User: A tryptophan sits among the aromatic strand residues of this site on a bacterial secreted protein. What should a binder put against it and its neighbours?
The target is: MEMKVEHRTGSNLALEETELPMEQEGQSAKGAAAQDLNLSPAAFTTYYTWTANGVHPSVNFANANVKANSRVFLNISEYGATAQDRFIGAARMAVYNIAPYNGGFRAWVEISWGSPLKVRFDVFVDP
The starting minibinder is: HPPIEYEFTVNIEFRGKTYEVVISLRDDPDDDNDYVQALVSGTDDEEFLALLVQIIRELREWAKSLPREEVTREAVRAYLERLIPRLLEEAARQ

The predicted pose of the binder on its target:
């Protein structure tokens, strides 16, 4: 089965690289205020562990605090003896696309290995 | 008190299909965010995903209703063993 998530309209001219100025951040690193990071007070992080390999066009991450308009950042790592022991091994792994919905989000994930690997997803959500 | 970190891999049968779901419960005393979550691959069945959200929502409310020391791995397993069949039965009546 060929996986197609969505068509994206793009421009070939969009390949130009431009350095954009960053907004100045506040100096308060101690107990960093949410307003300096432009986050809601309900923003949170979590992680998921999974043992898997191959192409997974629809992995669903259920979490009741996720809304369809939430900002969701998802990363994937391999881990070793414990979920804290993340490392770069020989397997390529990737998150290709993410779609939040009310009650969770789904992602297109690939773990390019011939047998299951222990992987960790670190997630940041701004609901 | 140490953080709570429990993970359960369960097989849920729903309308003739079996789903392997990883359900996680984490409780950090300094974190007011949701600590119950689940992962499942290979389905876009909206009815099953809604059931899954209901499972994790009810598990979270149950865990919050108890003193922290009562939310043990064994208690969570026992609750899941009661909760999941009940919700499946309720969904079958729809």
């Amino acid at each position: 089965m060929e996986m197609k998530v969505e068509h994206r309209t793009g421009s070939n001219l969009a390949l130009e690289e431009t350095e954009l100025p960053m907004e100045q951040e506040g100096q308060s690193a101690k107990g960093a205020a949410a307003q300096d990071l432009n986050l809601s007070p309900a923003a949170f992080t979590t992680y998921y562990t999974w043992t898997a390999n191959g192409v997974h066009p629809s992995v669903n991450f259920a979490n009741a605090n996720v809304k369809a308009n939430s900002r969701v950042f998802l990363n994937i790592s391999e881990y070793g003896a414990t979920a804290q022991d993340r490392f770069i091994g020989a397997a390529r792994m990737a998150v290709y696309n993410i779609a939040p919905y009310n009650g969770g989000f789904r992602a297109w994930v690939e773990i390019s290995w011939g047998s299951p690997l222990k992987v960790r997803f670190d997630v940041f959500v701004d609901p | 008190h140490p953080p709570i970190e429990y993970e359960f891999t369960v097989n849920i049968e729903f309308r003739g299909k079996t789903y392997e779901v990883v359900i996680s419960l984490r409780d950090d005393p300094d974190d007011d965010n949701d600590y119950v979550q689940a992962l499942v691959s290979g389905t876009d069945d909206e009815e099953f995903l809604a059931l899954l959200v209901q499972i994790i929502r009810e598990l979270r409310e149950w865990a919050k209703s108890l003193p922290r020391e009562e939310v043990t791995r064994e208690a969570v397993r026992a609750y899941l063993e009661r909760l999941i069949p009940r919700l499946l039965e309720e969904a079958a009546r729809q």

Model: That binder runs its third strand along target S58 to A62, with its L39 against the tryptophan, W50. Every structure and binding effect here is computed, not measured. Replacements are always in the binder, and each variant is compared with the working design, the best so far.

User: Binder Q37 hydrogen-bonds to target T46 and the Y47 backbone and rests on T46 and Y48, while binder G42 pairs backbones with target S58. What does Q37->V + G42->D do?

Model: Decline, predicted to be large. No reliable complex emerges. Valine cannot make glutamine's side-chain hydrogen bonds, which may matter, but this variant cannot separate the two replacements.

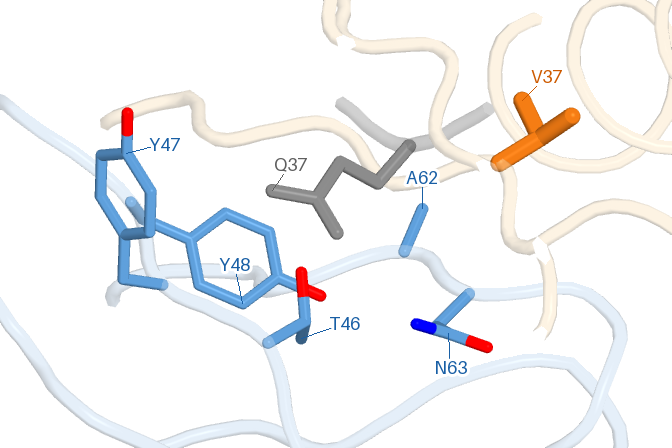
Binder Q37->V near target T46, Y47 and Y48, with the old side chain gray, the new one orange and target residues blue. The close-ups each come from a single predicted structure, whose polar contacts are dashed; some don't hold up in repeat predictions, and the text doesn't count them.

User: Binder D44 hydrogen-bonds to target S58 and forms a salt bridge with R106; binder L49 lies against target N60. Is D44->E + L49->F tighter or looser?

Model: Much looser, by prediction. F49 still meets N60, but E44 only grazes S58, and both the salt bridge and binder T43's backbone bond to N60 disappear. The charge is unchanged, so the loop may need aspartate's shorter reach, or the phenylalanine may displace it.

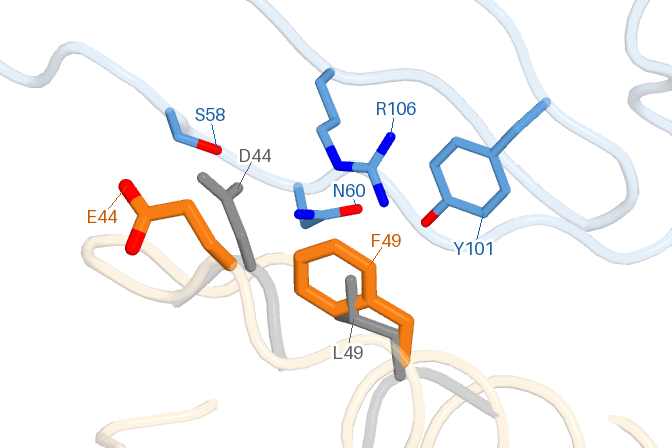
Binder D44->E + L49->F with target S58, N60, Y101 and R106.

User: Binder R26 lies on target Y47 and bonds to its backbone. What would you expect from R26->K + L49->I, which also alters the contact with target N60?

Model: Probably far weaker binding. K26 has no lasting contact, although I49 reaches target N60 and Y101 and binder Q37 adds a bond to target N63. Lysine may be a poor substitute for arginine's flat group, which can both stack and donate hydrogen bonds.

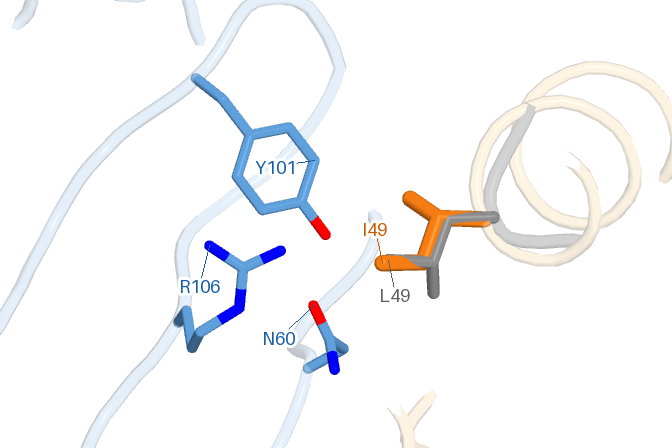
Binder L49->I with target N60, Y101 and R106.

User: Binder E7 hydrogen-bonds to target T49, and binder L39 nestles among target Y48, W50, V59, F61 and F121. Would I regret ordering E7->M + L39->F?

Model: Probably; predicted binding gets much worse, with no dependable placement on the target. Phenylalanine may be too bulky for that hydrophobic cluster, and methionine gives up a good hydrogen-bond acceptor.

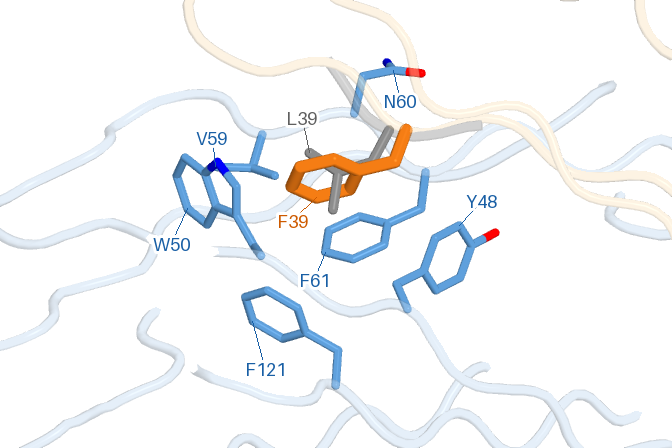
Binder L39->F among target Y48, W50, V59, F61 and F121.

User: E7->D + Q37->D shortens the binder side chains facing target T49 and T46 to Y48. Your verdict?

Model: Decline, in the prediction. D7 keeps the T49 bond, D37 bonds to target T46, Y48 and N63, and binder D44 gains target N60. However, D37 loses the Y47 backbone bond and the packing on T46, so glutamine's length and amide may count for more than new polar partners.

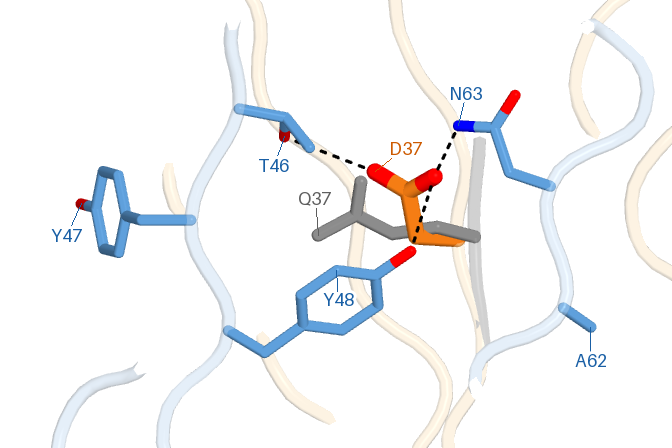
Binder Q37->D with target T46, Y47, Y48 and N63.

User: Binder V40 pairs backbones with target N60. Does Q37->A + V40->I, also changing the glutamine on target T46 and Y48, bind tighter or looser?

Model: Far looser as modelled, and the binder finds no convincing position. Isoleucine suits a strand, so I suspect the missing glutamine contacts, though neither replacement is isolated.

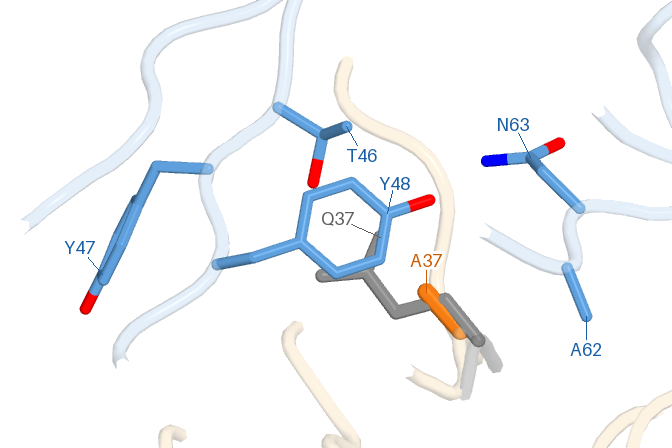
Binder Q37->A with target T46, Y47 and Y48.

User: R26->D + Q37->V changes both binder residues that bond to the target's Y47 backbone. What should that do?

Model: Probably weaken binding greatly. The prediction settles on no arrangement. Neither new side chain can donate a hydrogen bond, which plausibly leaves that stretch of target strand unanchored.

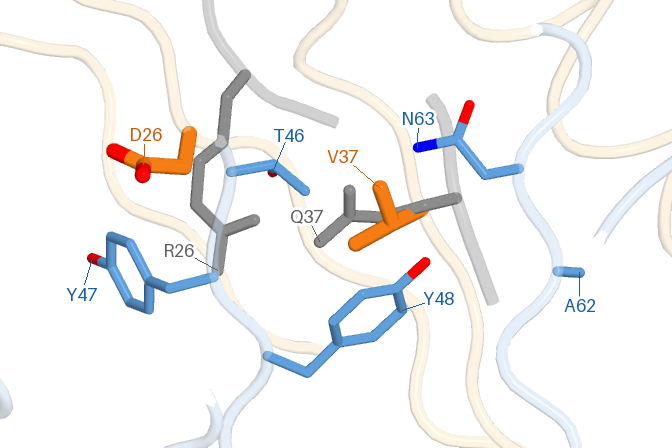
Binder R26->D + Q37->V with target T46, Y47 and Y48.

User: Binder V36 only brushes target N63, and binder A38 pairs backbones with target A62. Is V36->L + A38->M an order I'd regret?

Model: Likely so; computed binding falls sharply, with no trustworthy complex. Larger side chains might disturb the strand's fit, but the contacts do not explain a loss this big.

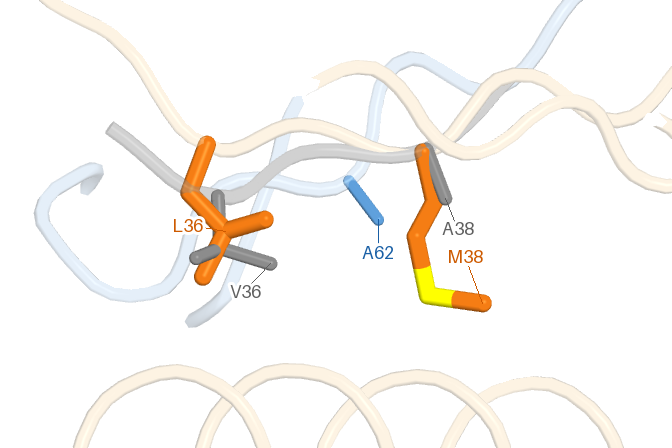
Binder V36->L + A38->M near target A62, with the variant overlaid on the earlier design's pose.

User: Binder I56, in the first helix, rests on target A62 and N63. A verdict on A38->W + I56->T, with position 38 again facing A62?

Model: Decline, as predicted. W38 keeps the backbone pairing and covers target N60 and A62, and binder Q37 gains N63. But T56 loses touch with the target, binder T43 and L49 let go of N60, and binder D44 releases S58. The bulky ring may crowd its neighbours while threonine offers less packing surface.

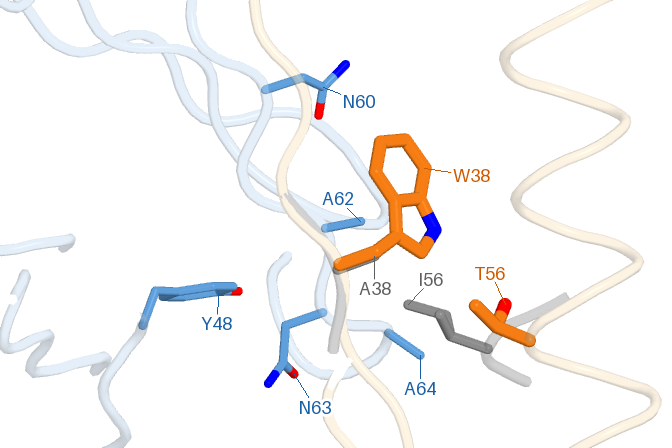
Binder A38->W + I56->T with target N60, A62, N63 and A64.

User: Binder V53 sits against target G103, and binder R26 against Y47. Tighter or looser with R26->K + V53->I?

Model: Much looser is the prediction, without a credible binding mode. Both variants with K26 fare badly, which points to a need for arginine, though isoleucine could also crowd G103.

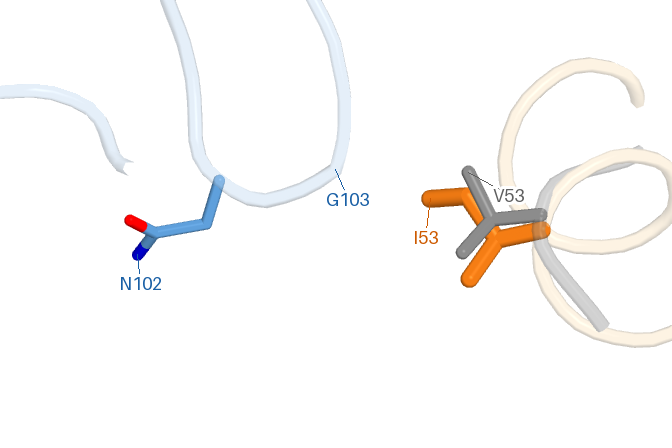
Binder V53->I near target N102 and G103, superimposed on the earlier design's pose.

User: Binder D34 skims target N63 and N65, while binder A38 pairs with A62. What do you expect of D34->R + A38->G?

Model: Probably weaker binding. R34 finds no stable partner, and G38 keeps the pairing. Binder D44 gains a bond to target N60, but binder R26 loses its bond to the Y47 backbone. Glycine may loosen the strand, or the charge reversal may unsettle the loop before it.

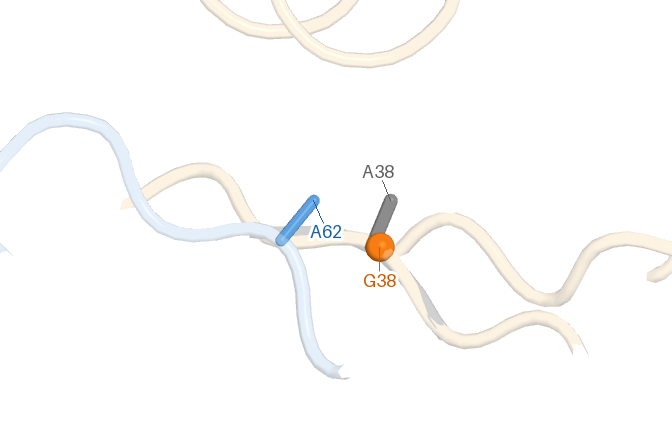
Binder A38->G beside target A62.

User: Binder G42 pairs backbones with target S58, and binder R60 makes no regular target contact. Would I regret G42->D + R60->Q?

Model: No, predicted binding improves, and this becomes the working design. D42 keeps the pairing and adds a hydrogen bond to target H56, while binder Q37 gains N63. Q60 stays clear of the target. An aspartate accepting a bond from histidine is a plausible cause, though not isolated. It also suggests that Q37->V was the trouble in the first variant.

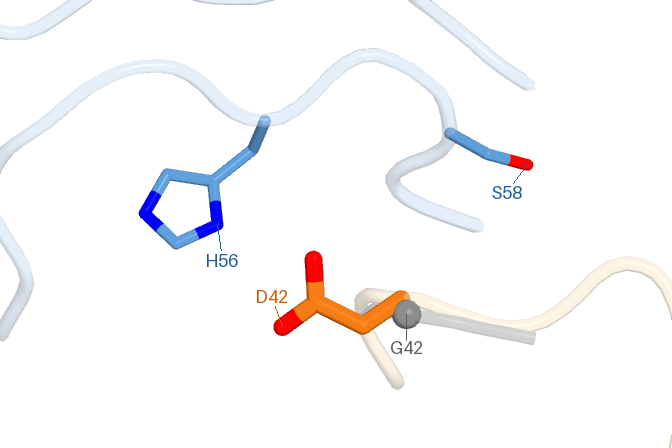
Binder G42->D with target H56 and S58.

User: On that new background, A38->S + L39->E changes the binder's partner for target A62 and its leucine in the W50 cluster. In a word?

Model: Decline, and a steep one by prediction. No well-defined complex forms. Burying a charge among aromatic side chains is costly, making glutamate the likelier cause.

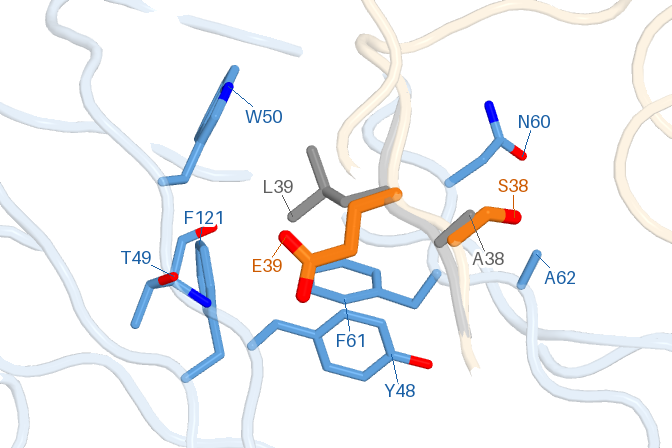
Binder A38->S + L39->E near target Y48, W50, F61 and A62, placed on the earlier design's pose.

User: Binder Q37 now bonds to target T46, N63 and the Y47 backbone, and binder L49 still touches N60. Is Q37->V + L49->I tighter or looser?

Model: Predicted to be far looser, with the binder's placement uncertain. Every variant carrying V37 loses its defined position, whereas I49 kept one earlier, so the lost glutamine is the stronger suspect.

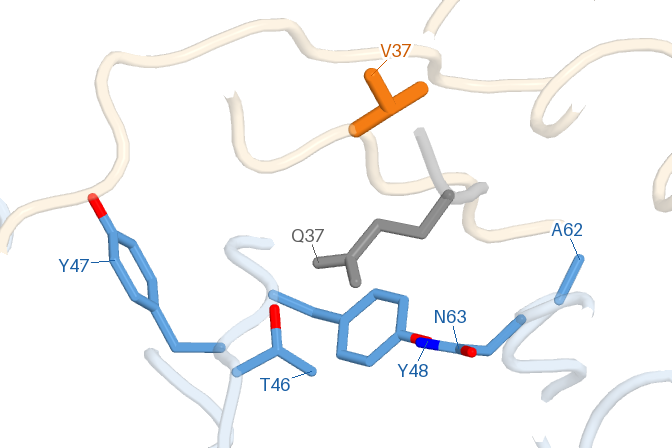
Binder Q37->V with target T46, Y47, Y48 and N63.

User: Binder E46 just reaches target R106, and binder I56 covers target A62 and N63. What would E46->V + I56->N do?

Model: Probably weaken binding severely; no reliable docking emerges. As with threonine, a polar residue at binder position 56 may sacrifice useful packing. Removing a negative charge near R106 could contribute too.

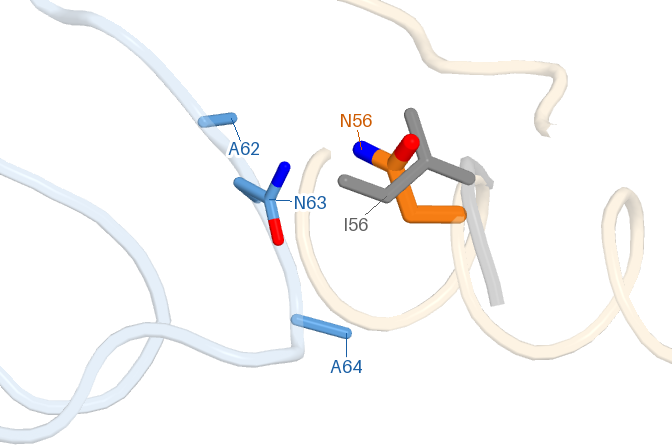
Binder E46->V + I56->N, showing position 56 near target A62, N63 and A64, overlaid on the earlier design's pose.

User: Binder V40 pairs with target N60, and binder L52 leans on target A62. Any regret in ordering V40->T + L52->F?

Model: Probably; modelled binding gets worse. T40 keeps the pairing and F52 spreads over target N60, F61 and A62, but the binder shifts. Its Q37 stops packing on target T46, and its D44 loses S58 and R106. The ring may gain local contact at the expense of the overall fit.

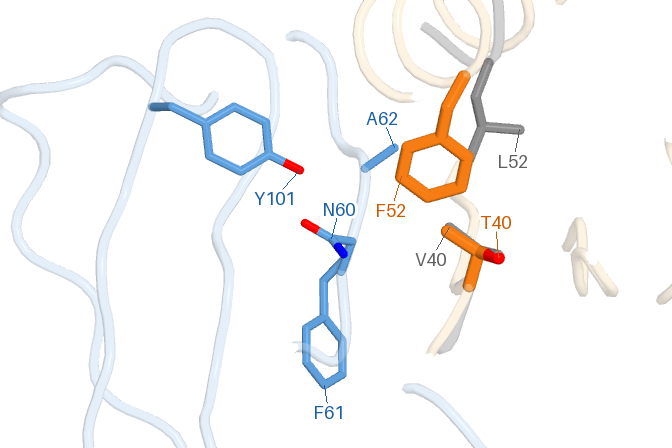
Binder V40->T + L52->F with target N60, F61, A62 and Y101.

User: Binder S41 touches target W50 and hydrogen-bonds to H56; binder R73, in the second helix, has no persistent target contact. A verdict on S41->A + R73->E?

Model: Improvement, as predicted, so both replacements carry forward. A41 gives up the H56 bond but packs against W50 and V59, and binder V40 gains another backbone bond to target N60. A methyl group may suit this hydrophobic edge, with binder D42 already serving H56. E73 stays off the interface, though an indirect effect is possible.

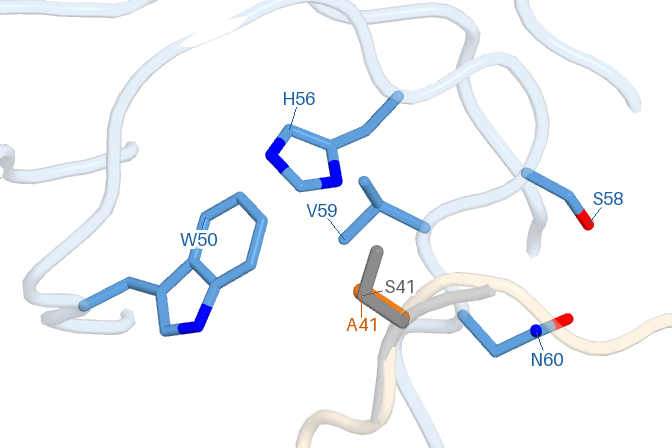
Binder S41->A with target W50, H56 and V59.

User: Which design is best overall?

Model: The one carrying S41->A + G42->D + R60->Q + R73->E. It is predicted to bind far better than the start, with a confidently modelled interface.
Its sequence is: HPPIEYEFTVNIEFRGKTYEVVISLRDDPDDDNDYVQALVADTDDEEFLALLVQIIRELQEWAKSLPREEVTEEAVRAYLERLIPRLLEEAARQ

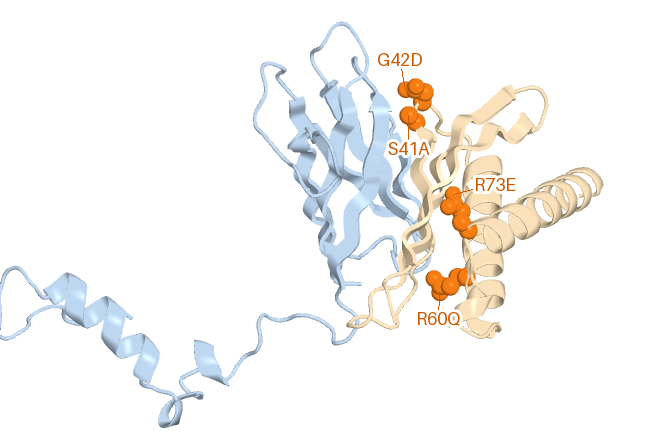
The final complex, with the target pale blue, the binder pale orange and side chains that differ from the start as orange spheres.

User: So what does this target want from a binder?

Model: The predictions favor a strand paired with target S58, N60 and A62, carrying leucine at binder 39 for the W50 cluster and alanine at binder 38 and 41. They favor binder Q37 and R26 holding target T46 to Y48, with binder E5 and E7 bonding to target Y47 and T49. In the binder's loop, aspartate suits position 42 beside target H56 and position 44 beside S58 and R106. Its first helix does best with aliphatic L49, L52, V53 and I56 against target N60, A62, N63 and G103.

Because replacements come in pairs, individual effects remain inferences. Still, the predictions argue against replacing binder Q37 or R26, putting charge or a ring at 39, making 56 polar, or adding bulk at 38, 49 or 52.